Nanobody design against a putative oligoketide cyclase/lipid transport protein from Endopterygota

Target sequence: MGFPKRSYSGKQLVGYSREQMFDVVSDVESYEKFVPWCKRSIVTSRREGYMEADLIIGFPPITERYTSVVSFVRPNVVKAESVTGILFKYLVTYWRFHPGLEHIQQSCVVDFSVDFEFKSVFHSQLAHTFLTKVVSKMEEAFLQEARRRYGSASMNALPLRMSEDK

Starting nanobody, numbered sequentially rather than by an antibody scheme: EVQLVESGGGLVQPGGSLRLSCTTSTSILSLIALGWYRQAPGKQRELVASILIESQIYYADSMKGRFTISRDNARNTVFLEMNNLTTEDTAVYYCNAQKLGDDGGFQKYWGQGTQVTVSS

In silico complex, binder last:
Amino acid sequence: MGFPKRSYSGKQLVGYSREQMFDVVSDVESYEKFVPWCKRSIVTSRREGYMEADLIIGFPPITERYTSVVSFVRPNVVKAESVTGILFKYLVTYWRFHPGLEHIQQSCVVDFSVDFEFKSVFHSQLAHTFLTKVVSKMEEAFLQEARRRYGSASMNALPLRMSEDK
Amino acid sequence: EVQLVESGGGLVQPGGSLRLSCTTSTSILSLIALGWYRQAPGKQRELVASILIESQIYYADSMKGRFTISRDNARNTVFLEMNNLTTEDTAVYYCNAQKLGDDGGFQKYWGQGTQVTVSS
């Protein structure tokens, strides 16, 4: 059976500040406007450093709906946890923003990770392929939204190489 | 752990040219950014030029057109070609490298510097 726990992580150096990228990633209520496969995003509860949102994402005929519990500390971290999804036993995403290159003030390192487990084998096969595509496109969508809000990036995005201690 | 050794500084007349070299103790491909800074007496250290691992290049506005940064990855060396030098270019020139740390932040390394003096 090929559906146990999965994790993905990656780092990019991007040409926007930590604050700029944090503000895009944490703006969950606007996801339906700029994340192409996000059909609905409604913030249902909000307090200091915390929000809950109901999300509907998908490409026809595949749709996932879930409640996301989001915690954050500006401009450093956004963490989102799925608590009610159809496809996932759990889905946890983690965005960290680190200072970029000193001489490129509008830059930061975006550190993204996701941990998840599917509820069933059938969903695992369908959702795994779809989730992998969604994760990849989500990163692209955030950078496109940053360009819309803040103008041209100060540098081309640069995937960073990590130590291979796995 | 990254050691940087500059060379090529010296005395040059106004209008002259000079080439600085910086050799790294580790593979240049493990360094996200390499660059040159300079510090004139009584002034703050300032960026001159930087080259990123995927070859994006940045110059301070005042250096454009006169200075060129390049690198030789096989020799672990970054260069600064300086042309049309003036007395205002007199400074200690430092090689700088930035490497991604395990915590996601950048570690910075500096050479000891090489003196460039432009005078008649």

All structures and mutation effects described here are computed predictions, not measurements.

The first trial makes D102A and K108R in the binder's CDR3. Asp102 grazes target Ser163, and Lys108 forms a salt bridge with target Glu102. Calculations indicate that the pair is neutral toward complex formation, so the starting design stays. Ala102 has no steady contact, while Arg108 keeps the bridge, suggesting that either positive side chain serves.

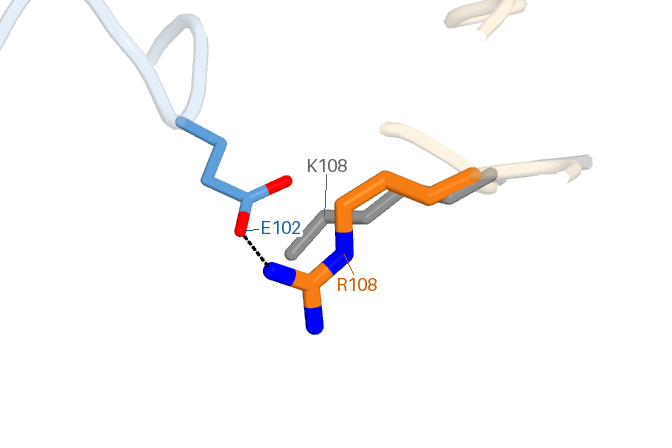
K108R beside target Glu102, with the old side chain gray, the new one orange and target residues blue. Only one of the repeated predictions is pictured each time, with dashes for its possible hydrogen bonds; only those that persist from model to model count as bonds in the text.

Trial 2 combines L52T and E54L in CDR2 with D102K and G104E in CDR3. Leu52 rests on target Leu101 and Glu54 on target Leu158, while Asp102 and Gly104 hardly reach the target. With these mutations, predicted affinity falls sharply. No reliable binding position emerges. Threonine may cover Leu101 poorly, but any of the mutations could be responsible.

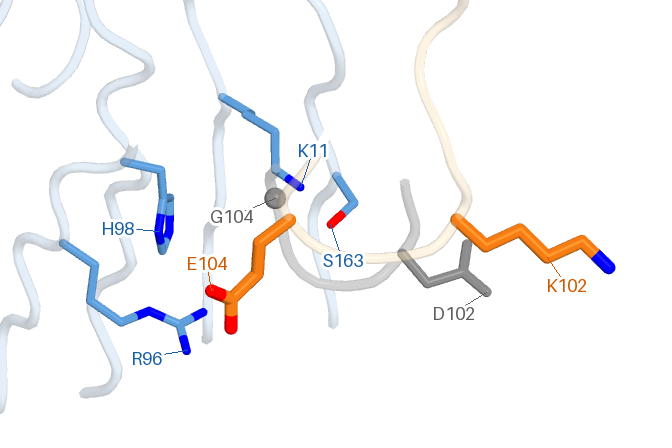
G104E and D102K with target Lys11, Arg96, His98 and Ser163.

Trial 3 makes S50K, L52H, Q56Y and D103L. Ser50 hydrogen-bonds to target His103, Gln56 to the backbone of target Asn156, and Leu52 meets target Leu101. Asp103 skims target His98. The variant shows greatly reduced predicted binding. Its placement is uncertain, perhaps because larger side chains disrupt the CDR2 hydrogen bonds.

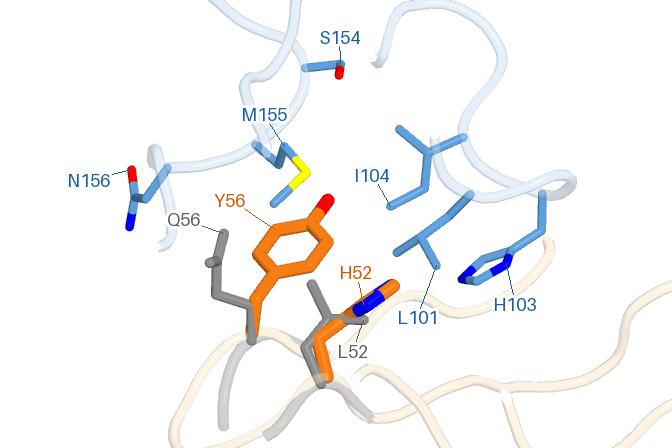
L52H and Q56Y, overlaid on the earlier pose, with target Leu101, His103 and Asn156.

Trial 4 pairs Q98Y with D103S in CDR3. Gln98 lies against target Leu101 and hydrogen-bonds to target His103, while Asp103 is peripheral. This binder is a stronger predicted hit and becomes the best design so far. Tyr98 keeps the Leu101 contact and bonds instead to the backbone of target Glu102, and binder Phe106 now reaches target Leu160. Ser103 remains peripheral. A ring that covers leucine while donating a hydrogen bond is a plausible explanation, though the mutations are not separated.

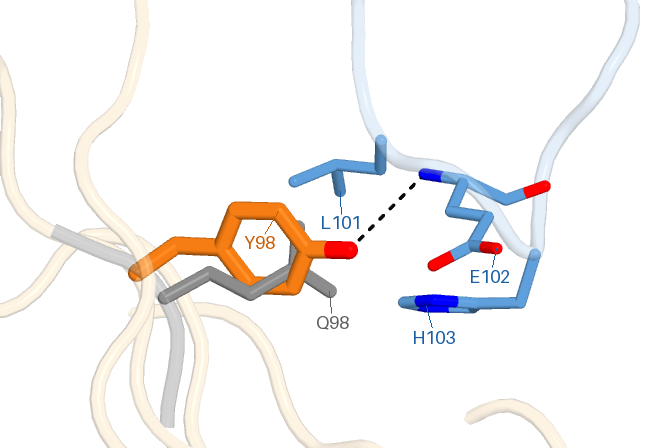
Q98Y with target Leu101, Glu102 and His103.

Trial 5 makes G105N alone, at a CDR3 glycine that brushes target His98. The binding outlook is likely neutral, and the mutation is not kept. Asn105 hydrogen-bonds to His98, but binder Tyr98 loses its backbone bond, so gain and loss may cancel.

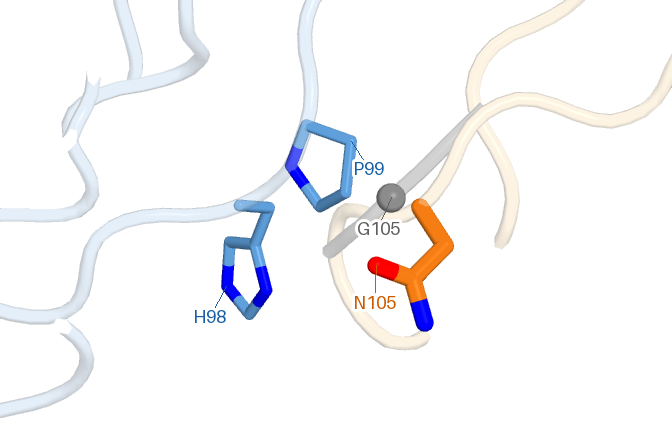
G105N with target His98 and Pro99.

Trial 6 brings I32M, L52F, S103K and G104S. Ile32, in CDR1, sits against target Leu160 and Leu52 against target Leu101, while the CDR3 positions make only glancing contact. The mutations render the binder far less potent in the prediction. No dependable complex forms, so contacts cannot identify the cause. Hydrophobic replacements at 32 and 52 may still have the wrong shape.

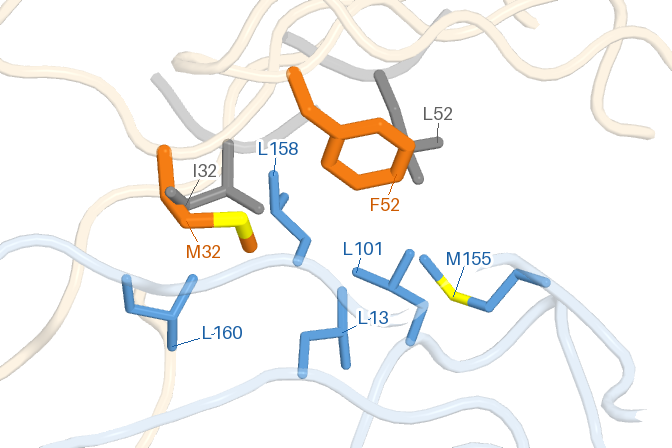
L52F and I32M with target Leu101, Leu158 and Leu160.

Trial 7 makes L52V, Y58P, L100I and K108Y. On the target, Leu52 touches Leu101, Tyr58 touches His103 and Ile104, Leu100 touches Lys11, Leu160 and Arg161, and Lys108 pairs with Glu102. Calculations indicate that the set strongly disfavors complex formation. The binder has no settled position. Tyrosine cannot keep the salt bridge, and proline may distort the strand at the end of CDR2.

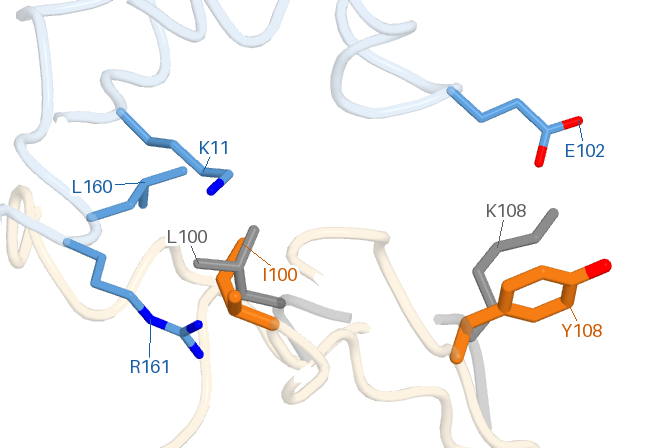
L100I and K108Y, overlaid on the earlier pose, with target Lys11, Glu102, Leu160 and Arg161.

Trial 8 pairs L52G with G104A. Leu52 contacts target Leu101, and Gly104 passes close to target Lys11, His98 and Val109. Affinity is expected to drop steeply, and no trustworthy arrangement is found. Every variant replacing Leu52 has fared this way, which suggests that its size and shape matter, although it never changes alone.

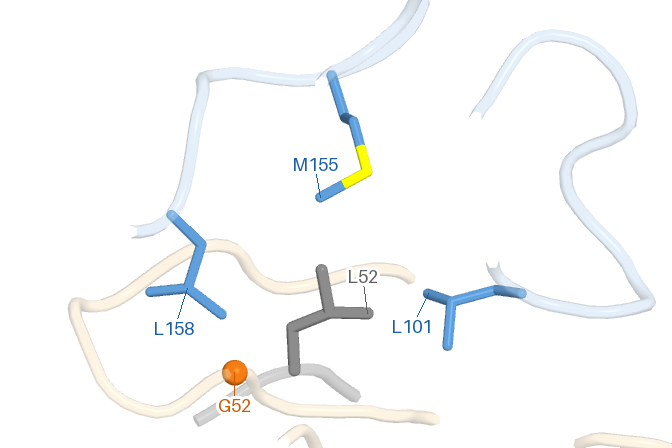
L52G with target Leu101, Met155 and Leu158.

Trial 9 combines L29K, A33S, G105N and K108P. Leu29 has no steady contact, Ala33 touches target Leu101, Gly105 skims target His98, and Lys108 pairs with target Glu102. The variant shows much weaker predicted binding, with no clear docking position. Since G105N alone is neutral, likelier causes include a polar serine beside Leu101 and a proline that removes the salt bridge.

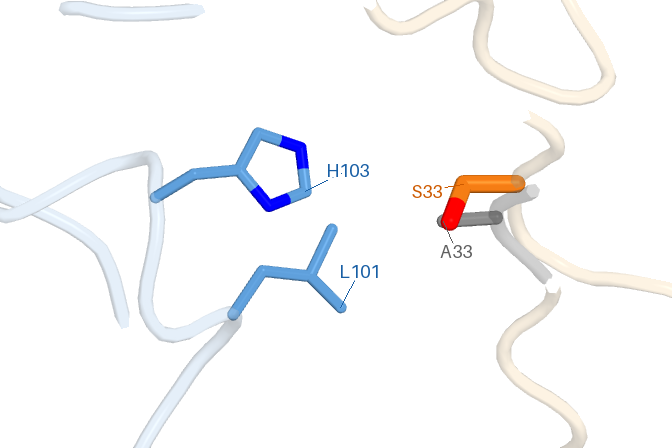
A33S with target Leu101 and His103.

Trial 10 makes F106L in CDR3, where the ring contacts target Leu13, Gly100, Leu101, Val109 and Leu160. This binder is a stronger predicted hit and becomes the best design so far. Leu106 touches only Gly100 and Val109, so contacts do not explain the gain. A smaller hydrophobic side chain may simply fit with less strain.

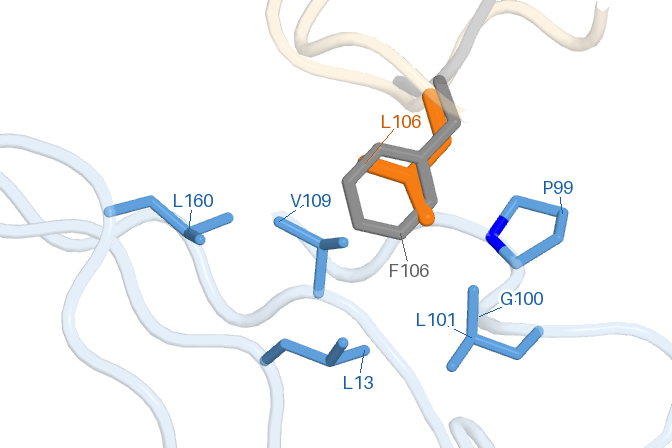
F106L with target Leu13, Gly100, Leu101, Val109 and Leu160.

Trial 11 makes Y58I and G104Y. Tyr58 now rests on target Ile104, and Gly104 lies loosely by target Lys11, His98, Val109 and Asp111. The binding outlook is likely negative, and neither mutation is kept. Ile58 contacts target His103 and Ile104, while Tyr104 only grazes His98. Contacts offer little explanation, but the loop may need glycine's flexibility.

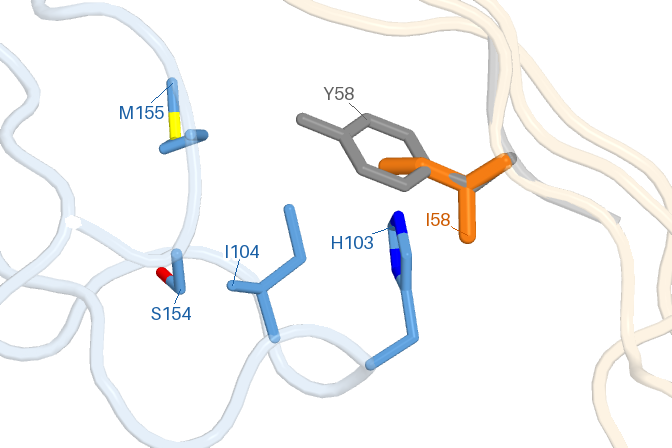
Y58I with target His103, Ile104 and Met155.

Trial 12 makes S50N, I53D, G104P and L106I. On the target, Ser50 bonds to His103, Ile53 covers Leu158, Gly104 skims the area around His98, and Leu106 meets Gly100 and Val109. The set renders the binder less potent in the prediction. Asn50 keeps its bond and Ile106 adds target Leu101, but Asp53 nearly leaves Leu158, and Pro104 only brushes His98. Binder Ala33, Tyr37 and Glu54 also lose contacts. A charge facing Leu158 and a stiffer loop are plausible costs.

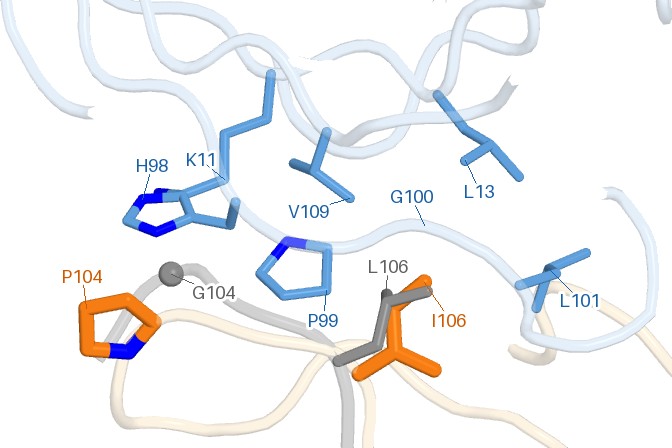
L106I and G104P with target His98, Gly100, Leu101 and Val109.

Trial 13 combines S50T, Y58H, G104T and G105T. Ser50 bonds to target His103, Tyr58 meets target Ile104, and both glycines hover near target His98. Calculations indicate that the mutations disfavor complex formation. Thr104 settles against target Lys11 and His98 and bonds to target Asp111, and His58 keeps its contact, but Thr50 lets go of His103. That loss, or reduced loop flexibility, may outweigh the new contacts.

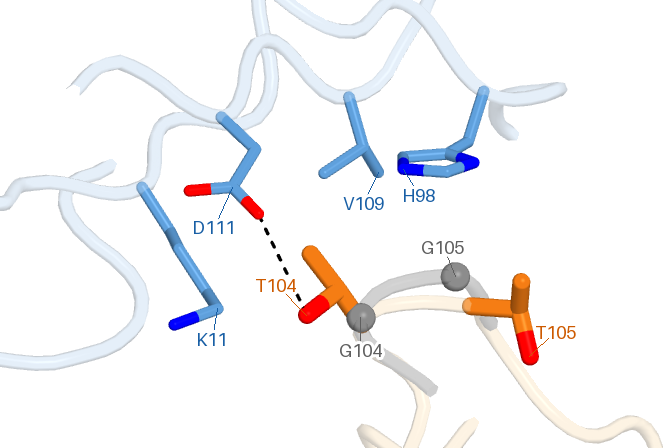
G104T and G105T with target Lys11, His98, Val109 and Asp111.

Trial 14 makes I32V, E54S, S55G and Y58F. Ile32 touches target Leu160, Glu54 target Leu158 and Tyr58 target Ile104, while Ser55 has no steady partner. Affinity is expected to increase, and this becomes the best design so far. Val32 keeps its contact, Ser54 draws back from Leu158, and Gly55 stays clear. Phe58 and binder Gln56 both gain contact with target Met155. Better burial of that methionine may help, though no mutation can be credited individually.

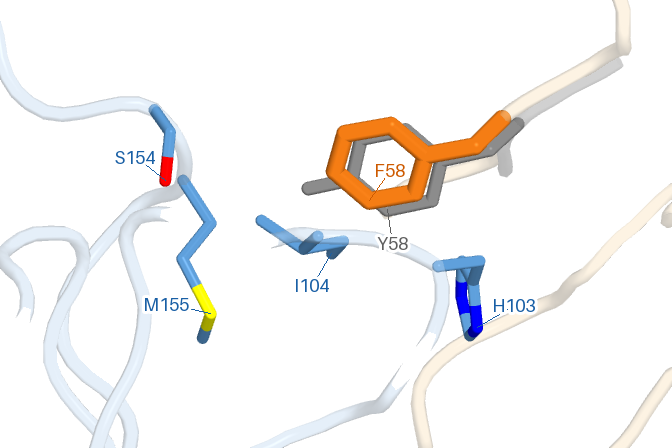
Y58F with target His103, Ile104, Ser154 and Met155.

Trial 15 makes Y98K, replacing the ring that lies on target Leu101 and bonds to the backbone of target Glu102. The variant shows reduced predicted binding. Lys98 keeps the Leu101 contact and forms a salt bridge with Glu102, but its neighbors shift. Binder Tyr37 switches from target His103 to Glu102, Ala33 leaves Leu101, and Phe58 leaves target Met155. The ring seems to organize this patch better than an extra charge does.

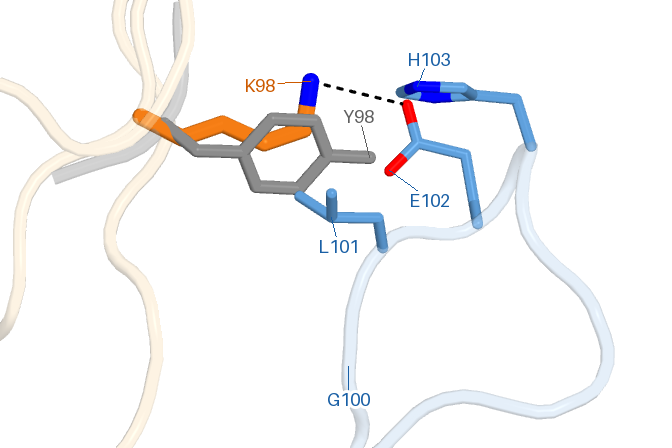
Y98K with target Gly100, Leu101, Glu102 and His103.

The overall best design comes from trial 14 and carries I32V, E54S, S55G, Y58F, Q98Y, D103S and F106L. Its modelled interface is confident, and it is predicted to bind far better than the start.

Final sequence: EVQLVESGGGLVQPGGSLRLSCTTSTSILSLVALGWYRQAPGKQRELVASILISGQIFYADSMKGRFTISRDNARNTVFLEMNNLTTEDTAVYYCNAYKLGDSGGLQKYWGQGTQVTVSS

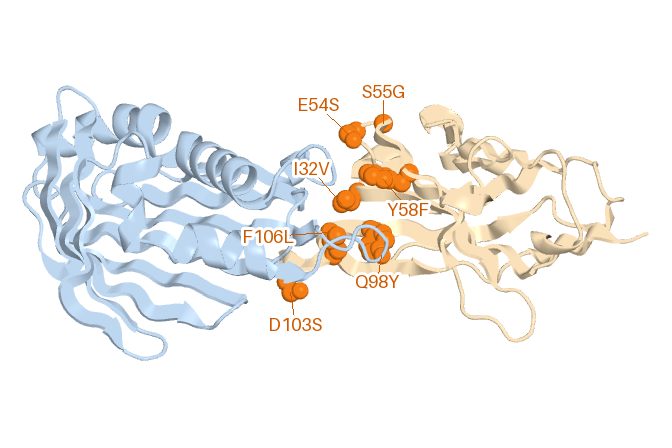
The final complex, with the target pale blue, the binder pale orange and mutated side chains as orange spheres.

Against this target, the predictions favor a binder that surrounds the loop from Gly100 to Ile104. Binder Ala33, Tyr98 and Leu106 cover target Leu101, with tyrosine preferred over lysine at 98 and leucine over phenylalanine at 106. Binder Tyr37 and the small, polar Ser50 hydrogen-bond to target His103, with Leu47 alongside, and a positive residue at 108 pairs with target Glu102.

The target's stretch from Met155 to Leu160 favors mostly hydrophobic partners: Leu52 and Phe58 at Met155, Ile53 at Leu158, and Val32 and Leu100 at Leu160, with Gln56 bonding to the Asn156 backbone. Replacing binder Leu52 or Gly104, introducing proline and putting a charge at 53 all appear best avoided, although that evidence comes only from combined mutations. Added contacts alone do not reliably improve predicted binding.